User: What surface does this nanobody cover on its target, a bacterial ABM domain-containing protein?

Target sequence: MFGRVGIIKHTGDTDEILKILRSKEDLFQSADGLISVTYIKISDSEFLGLSQWETKQDMENAASLVQEIMSNFMDKIAEPPMFKEGEIGYQFKK

Starting nanobody: QVQLQESGGGSVQAGGSLRLSCVASGSDIRGYLMDWYRQAPGKQRELVAGISSDGRTKYGDFVKGRFTISRDNAKNTVYLQMDSLKPEDTAVYYCAALGTSGSEIIGLYWGHGTQVTVSS

Structure prediction before any mutation:
Amino acid sequence: MFGRVGIIKHTGDTDEILKILRSKEDLFQSADGLISVTYIKISDSEFLGLSQWETKQDMENAASLVQEIMSNFMDKIAEPPMFKEGEIGYQFKK
Amino acid sequence: QVQLQESGGGSVQAGGSLRLSCVASGSDIRGYLMDWYRQAPGKQRELVAGISSDGRTKYGDFVKGRFTISRDNAKNTVYLQMDSLKPEDTAVYYCAALGTSGSEIIGLYWGHGTQVTVSS
């Protein structure tokens, strides 16, 4: 399993952007190898995205998904998002 | 590092047509999402059309089949064909580019805009 985390700083409103992201479930459902997506509101102008993938290749194949998601708030991005990625070393679900 | 230059704006009467061009320099746009946005005085900037790196298109609801986005990767250019223009389409039109490498965003760029004026 492979994971990716990014922090998005923006000039819009986090709650409005998260509402848009919630409306994109069909896109997430169509992404081969996507296991989960989590968004965390950090502030009115900042949120975190975390995605989990079956393989690194599945995540790399998802460029058009990222482009489609970002196109919904591209005019509000304050700076290019910082992303980090790696193999998932441990996950626990109760 | 990517520069975007819009052209093809101008004045036209209602019902007329214009074709906007956005030429990119500094990088190959093959891996880029290319969008057109517009902004009228006193209004928020809004998406007009977008075309992904794999050629999928989307349009703002107000377009209603009147506009067509296309890309020519060999010419490093994206186009917006605007037909059946209305006075409500009067705005500055901006080209924007979102670069990706796999799932990573590598750049976000805006052009300077081109004025479109539609008179009744």
């Amino acid at each position: 399993m492979f994971g990716r985390v990014g922090i998005i700083k923006h000039t819009g409103d986090t709650d409005e952007i998260l509402k848009i992201l919630r409306s994109k479930e069909d896109l997430f459902q169509s992404a081969d190898g996507l296991i989960s997506v989590t968004y965390i509101k950090i502030s009115d102008s900042e949120f975190l995205g975390l995605s989990q993938w079956e393989t690194k290749q599945d995540m790399e194949n998802a460029a058009s998904l990222v482009q489609e998601i970002m196109s919904n708030f591209m005019d509000k991005i304050a700076e290019p998002p910082m992303f980090k990625e790696g193999e998932i070393g441990y996950q626990f679900k109760k | 590092q990517v520069q975007l230059q819009e052209s093809g704006g101008g004045s036209v009467q209602a019902g007329g047509s214009l074709r906007l061009s956005c030429v990119a320099s500094g990088s190959d746009i093959r891996g880029y999402l290319m969008d057109w946005y517009r902004q009228a005085p006193g209004k928020q900037r809004e998406l007009v059309a977008g075309i992904s790196s794999d050629g999928r298109t989307k349009y703002g609801d107000f377009v209603k089949g009147r506009f067509t986005i296309s890309r020519d990767n060999a010419k490093n250019t994206v186009y917006l064909q605007m037909d059946s223009l209305k006075p409500e389409d009067t705005a500055v039109y901006y080209c924007a580019a979102l670069g990706t490498s796999g799932s990573e965003i590598i750049g976000l760029y805006w052009g300077h805009g081109t004025q479109v004026t539609v008179s009744s």

Expert: It covers a mostly helical face, along with neighboring loop and strand residues, where hydrophobic side chains lie among polar and charged ones. Every structure and binding outcome here comes from computation, with none measured. Numbering runs sequentially along each chain, without an antibody numbering scheme.

User: What does Glu104→Arg in CDR3 do in the first round?

Expert: Predicted binding is much stronger. The glutamate only grazes target Arg4, whereas arginine forms a salt bridge with Glu85 on a target strand. Binder Ser103 also gains hydrogen bonds to the backbone of target Met59 and Glu60. A positive charge probably suits these acidic surroundings and helps seat the loop. This design becomes the current lead.

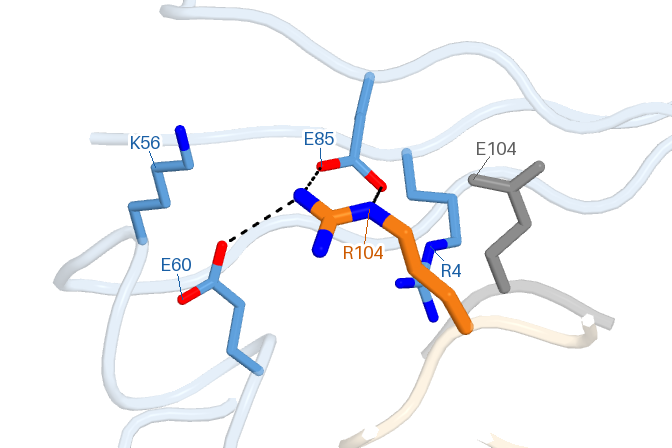
Glu104→Arg, with the old side chain in gray, the new in orange, and target Arg4, Lys56, Glu60 and Glu85 in blue. The close-ups each come from a single predicted structure, whose polar contacts are dashed; the text follows the consensus of the predictions, so the two can differ.

User: What about Ser52→Leu + Ser101→Arg?

Expert: The pair is predicted to improve binding, and both swaps carry forward. In CDR2, Ser52 hardly reaches target Gln67, while leucine rests against Gln67 and Glu68. Position 101 in CDR3 has no stable target contact either way. The added packing is a plausible explanation, though this round cannot separate the swaps.

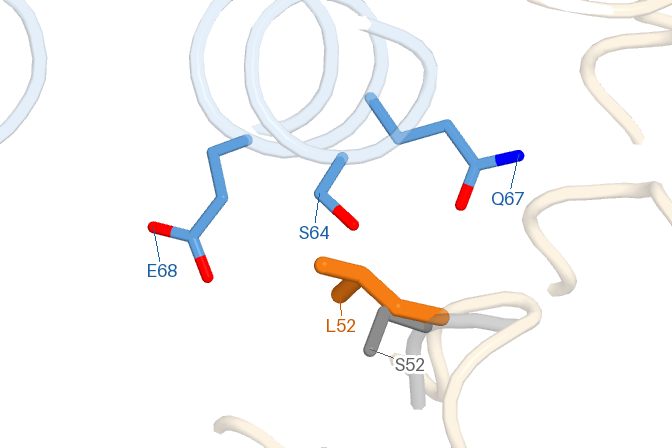
Ser52→Leu beside target Ser64, Gln67 and Glu68.

User: How does Ser103→Thr in CDR3 fare?

Expert: Predicted binding is weaker, so serine stays. Threonine keeps the hydrogen bonds to target Arg4 and adds packing against Met59 and Val66, but loses the bonds to the Met59 and Glu60 backbone. Its extra methyl group may keep the loop from settling as closely.

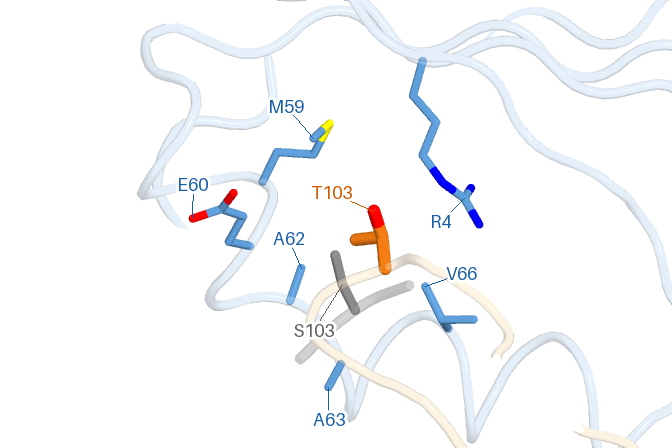
Ser103→Thr among target Arg4, Met59, Glu60, Ala62 and Val66.

User: And Arg56→Met + Lys58→Tyr in CDR2?

Expert: Predicted binding is about the same, and neither swap is kept. Methionine still lies against target Glu68 but cannot form arginine's salt bridge. Tyrosine still touches target Ser71 without lysine's hydrogen bond. Either these polar links contribute little, or a new contact between binder Leu33 and target Met74 compensates.

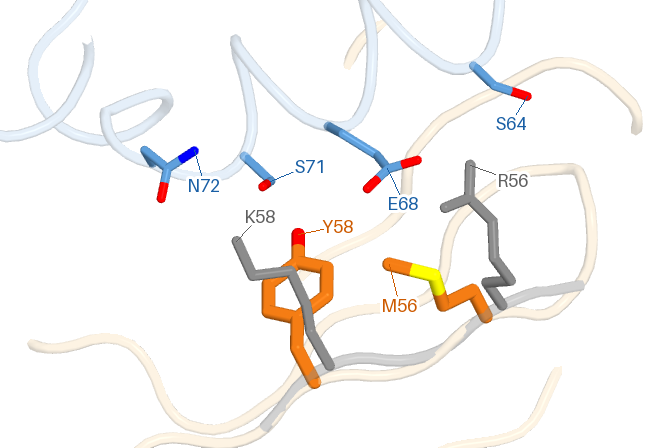
Arg56→Met + Lys58→Tyr near target Ser64, Glu68, Ser71 and Asn72.

User: What happens with Thr100→Gln in CDR3?

Expert: The swap leaves predicted binding essentially unchanged. Glutamine preserves threonine's hydrogen bond to target Gln67, packs against that residue and bonds to the backbone of Ala63. Meanwhile binder Ser103 loses its backbone bond with target Glu60, so gains and losses may cancel. The current lead keeps threonine.

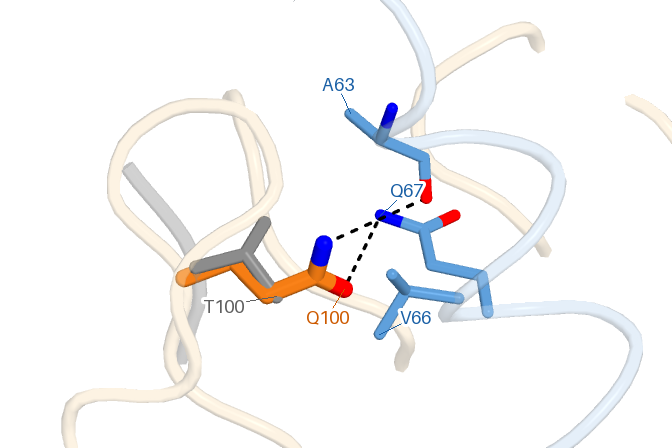
Thr100→Gln with target Ala63, Val66 and Gln67.

User: What does Ser53→Ala in CDR2 do?

Expert: It makes no appreciable difference to predicted binding and is not adopted. Serine bonds to target Gln67 through both backbone and side chain, while alanine retains only the backbone bond. The hydroxyl therefore seems dispensable.

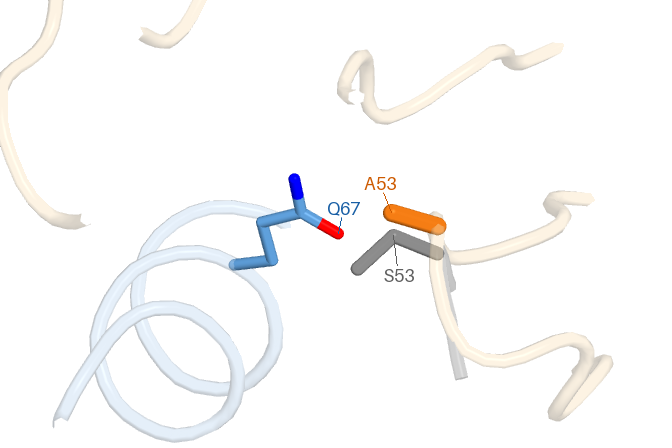
Ser53→Ala next to target Gln67.

User: How does a round with Asp35→Ala + Arg56→His turn out?

Expert: Predicted binding is stronger, and both swaps enter the current lead. Each actually reduces direct contact. In CDR1, Ala35 only brushes target Met74, which aspartate lay against, and in CDR2, His56 gives up the packing and salt bridge with target Glu68.

Elsewhere, binder Leu33 reaches Met74, framework Tyr37 bonds to the backbone of target Ser71, and binder Leu52 trades target Glu68 for Ser64. Removing a charge beside hydrophobic Met74 may help, since burying charge is costly, but neither swap is tested alone.

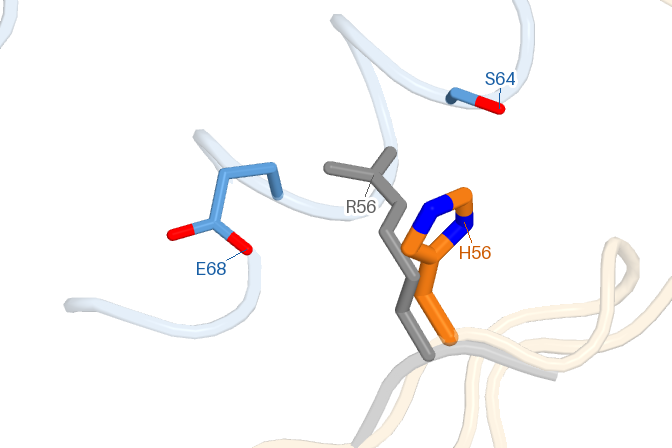
Arg56→His near target Ser64 and Glu68.

User: What about Leu33→Glu + Leu52→Gln, in CDR1 and CDR2?

Expert: Together they are predicted to impair binding severely, so both leucines remain. In the current lead, Leu33 covers target Gln67, Ser71 and Met74, and Leu52 covers Ser64 and Gln67. The variant cannot be placed reliably on the target, leaving its contacts unknown. Polar replacements may be harder to bury against this helix.

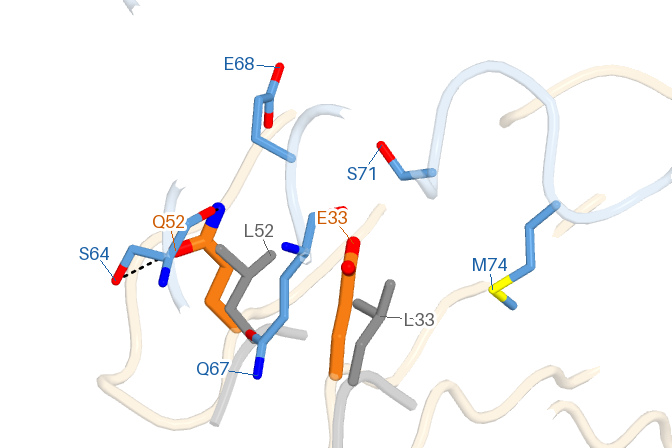
Leu33→Glu + Leu52→Gln with target Ser64, Gln67, Glu68, Ser71 and Met74.

User: And Leu52→Ser + Ser103→Asp?

Expert: Predicted binding is far weaker, and the pair is dropped. Serine at 52 loses leucine's packing against target Ser64 and Gln67. Asp103 forms a salt bridge with target Arg4 and hydrogen bonds to target Ser51 and Trp53, but no longer holds Glu60. Binder Leu33 and Ile105 also lose target Met74 and Val66, respectively. The new polar links apparently fail to repay those losses, though each swap's share is unclear.

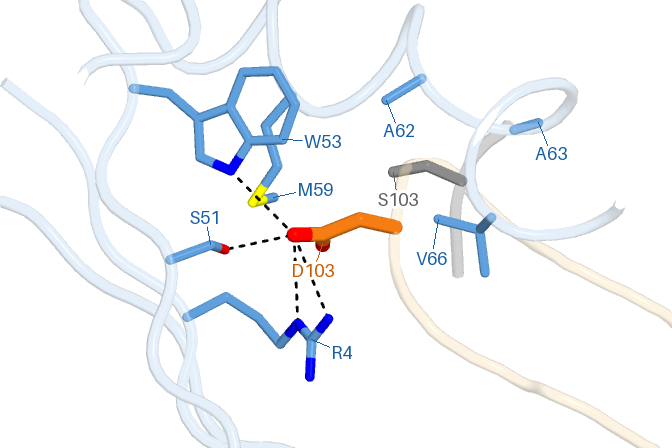
Ser103→Asp among target Arg4, Ser51, Trp53 and Met59.

User: What comes of Thr57→Ile in CDR2?

Expert: Predicted binding holds about level. Neither side chain engages the target consistently, which probably explains why exchanging a polar group for a hydrophobic one matters so little. Threonine stays.

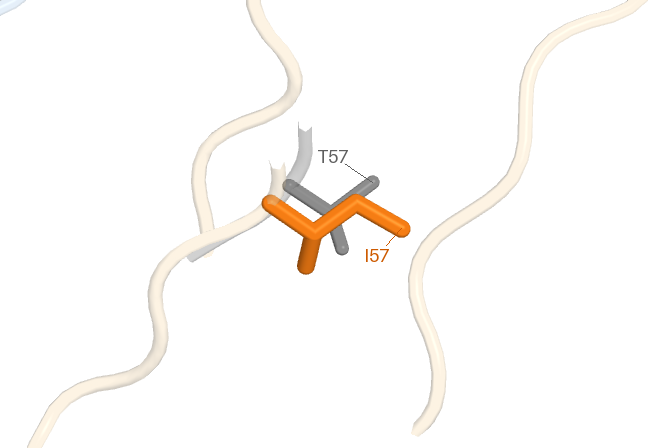
Thr57→Ile, with no target residue close enough to draw.

User: How about Gly102→Lys in CDR3?

Expert: This swap is predicted to improve binding and joins the current lead. Glycine scarcely meets target Glu60 and Ala63, whereas lysine lies against Glu60. Its charge may suit that acidic neighbor, although no salt bridge appears. Binder Lys58 also gains packing against target Ser71 and a hydrogen bond to Asn72.

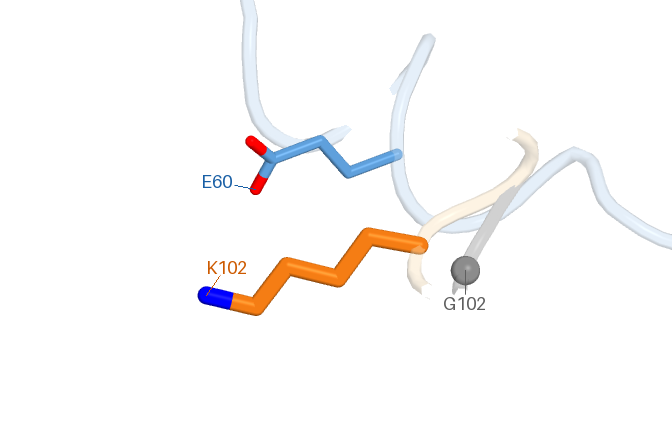
Gly102→Lys beside target Glu60.

User: What is the effect of Leu33→Thr in CDR1?

Expert: Predicted binding is much weaker, so leucine is retained. Threonine keeps contact with target Gln67 and adds a hydrogen bond there, but no longer reaches Ser71 or Met74. Binder Arg104 also loses a salt bridge with target Glu60. Position 33 appears to need hydrophobic reach more than another hydrogen bond.

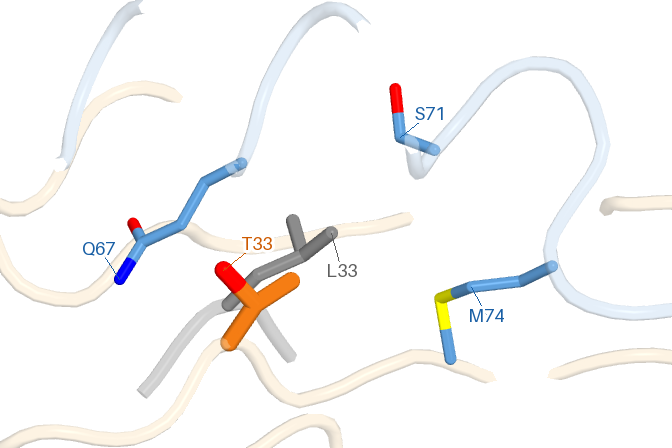
Leu33→Thr facing target Gln67, Ser71 and Met74.

User: And Leu33→Met + Arg104→Asn?

Expert: The combination is predicted to impair binding and is set aside. Methionine touches the same target residues as leucine. Asparagine, however, only skims target Arg4, Phe83 and Glu85, losing arginine's salt bridges with Glu60 and Glu85. That makes the missing charge a likely cause, without ruling out a cost from methionine.

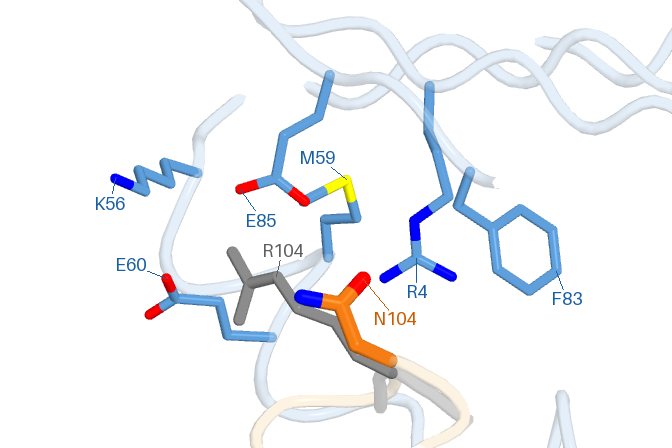
Arg104→Asn with target Arg4, Glu60, Phe83 and Glu85.

User: What does Lys102→Ser + Ile105→Thr in CDR3 do?

Expert: Predicted binding is far weaker, leaving the current lead in place. Serine loses lysine's contact with target Glu60. Isoleucine sits against a hydrophobic patch of target Val66, Met70, Pro81 and Phe83, while the smaller, more polar threonine just grazes Phe83. Binder Leu52 and Asp54 lose helix contacts too. Uncovering the patch plausibly matters, but both swaps may contribute.

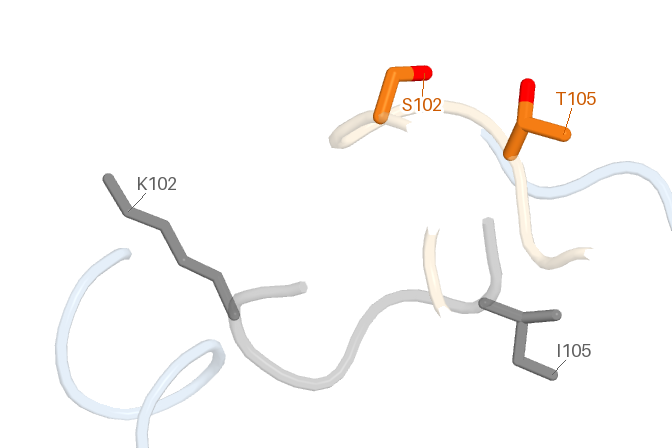
Lys102→Ser + Ile105→Thr, with the old binder laid onto the new pose and no target residue near enough to draw.

User: How does Ser103→Gln compare?

Expert: It gives weaker predicted binding and is not kept. Glutamine bonds to the backbone of target Ala62 and Val66, but gives up serine's side-chain bond to Arg4 and its bonds to Met59 and Glu60. Taken with the threonine and aspartate variants, this suggests that the site suits serine's small size and bonding geometry.

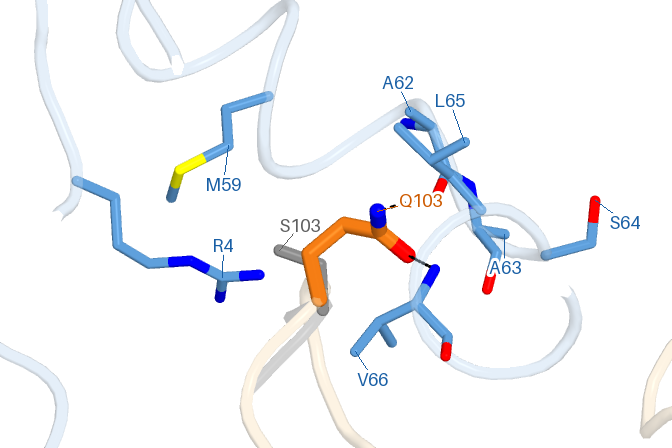
Ser103→Gln among target Arg4, Met59, Ala62 and Val66.

User: What about Ile105→Val + Leu108→Ala in CDR3?

Expert: These swaps are predicted to impair binding greatly, and neither carries forward. In the current lead, Ile105 covers the patch around target Met70 and Phe83, and Leu108 meets target Met74 and Ile77. No dependable binding arrangement emerges for the variant, so there are no new contacts to compare. Both replacements are nonpolar but smaller, suggesting that bulk matters at one or both positions.

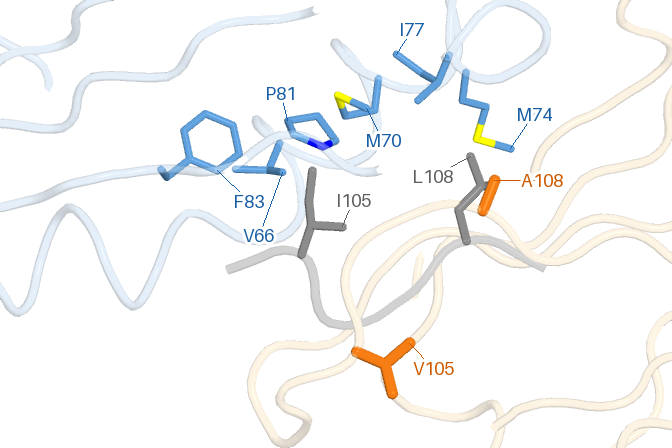
Ile105→Val + Leu108→Ala laid onto the earlier design's pose, with target Val66, Met70, Met74, Ile77, Pro81 and Phe83.

User: And Arg104→Glu in CDR3?

Expert: Predicted binding is much weaker, so arginine stays. Arginine bridges to target Glu60 and Glu85 despite the nearby positive charges of target Arg4 and Lys56. Glutamate makes no lasting contact, and binder Leu33, Asp54 and Lys58 lose interactions as well. Repulsion from the acidic pair probably unsettles the wider interface, consistent with the first round.

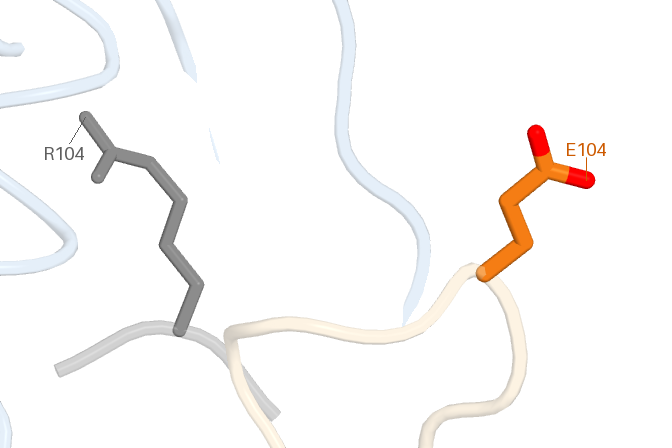
Arg104→Glu, with the old binder laid onto the new pose and no target residue close enough to show.

User: Which design comes out best overall?

Expert: It is the one carrying Asp35→Ala + Ser52→Leu + Arg56→His + Ser101→Arg + Gly102→Lys + Glu104→Arg. Its predicted binding is much stronger than the starting nanobody's, and its interface is modelled with confidence.

Final sequence: QVQLQESGGGSVQAGGSLRLSCVASGSDIRGYLMAWYRQAPGKQRELVAGILSDGHTKYGDFVKGRFTISRDNAKNTVYLQMDSLKPEDTAVYYCAALGTRKSRIIGLYWGHGTQVTVSS

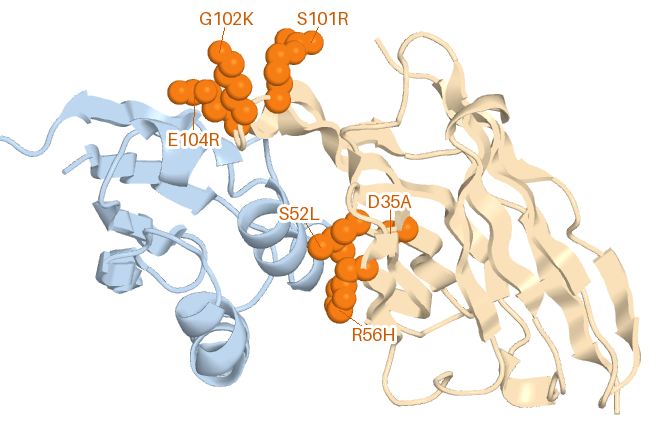
The whole final complex, with the target in pale blue, the binder in pale orange and side chains that differ from the start as orange spheres.

User: What does this target want from a binder?

Expert: The predictions favor sizeable hydrophobic side chains at binder positions 33, 105 and 108: leucine reaching target Met74, isoleucine on the patch around Met70 and Phe83, and leucine beside Ile77. They also favor binder Leu52 against target Ser64 and Gln67, although the evidence for 52, 105 and 108 comes from paired swaps. In CDR3, they favor Arg104 bridging to target Glu60 and Glu85, Lys102 against Glu60, and a small serine at 103 bonding to target Arg4 and the helix backbone.

Binder positions 53, 57, 58 and 100 tolerate the swaps tried with little predicted change. The predictions argue against an acidic residue at 104, a larger residue at 103, and shrinking the hydrophobic contacts or making them polar, even when that buys a new hydrogen bond.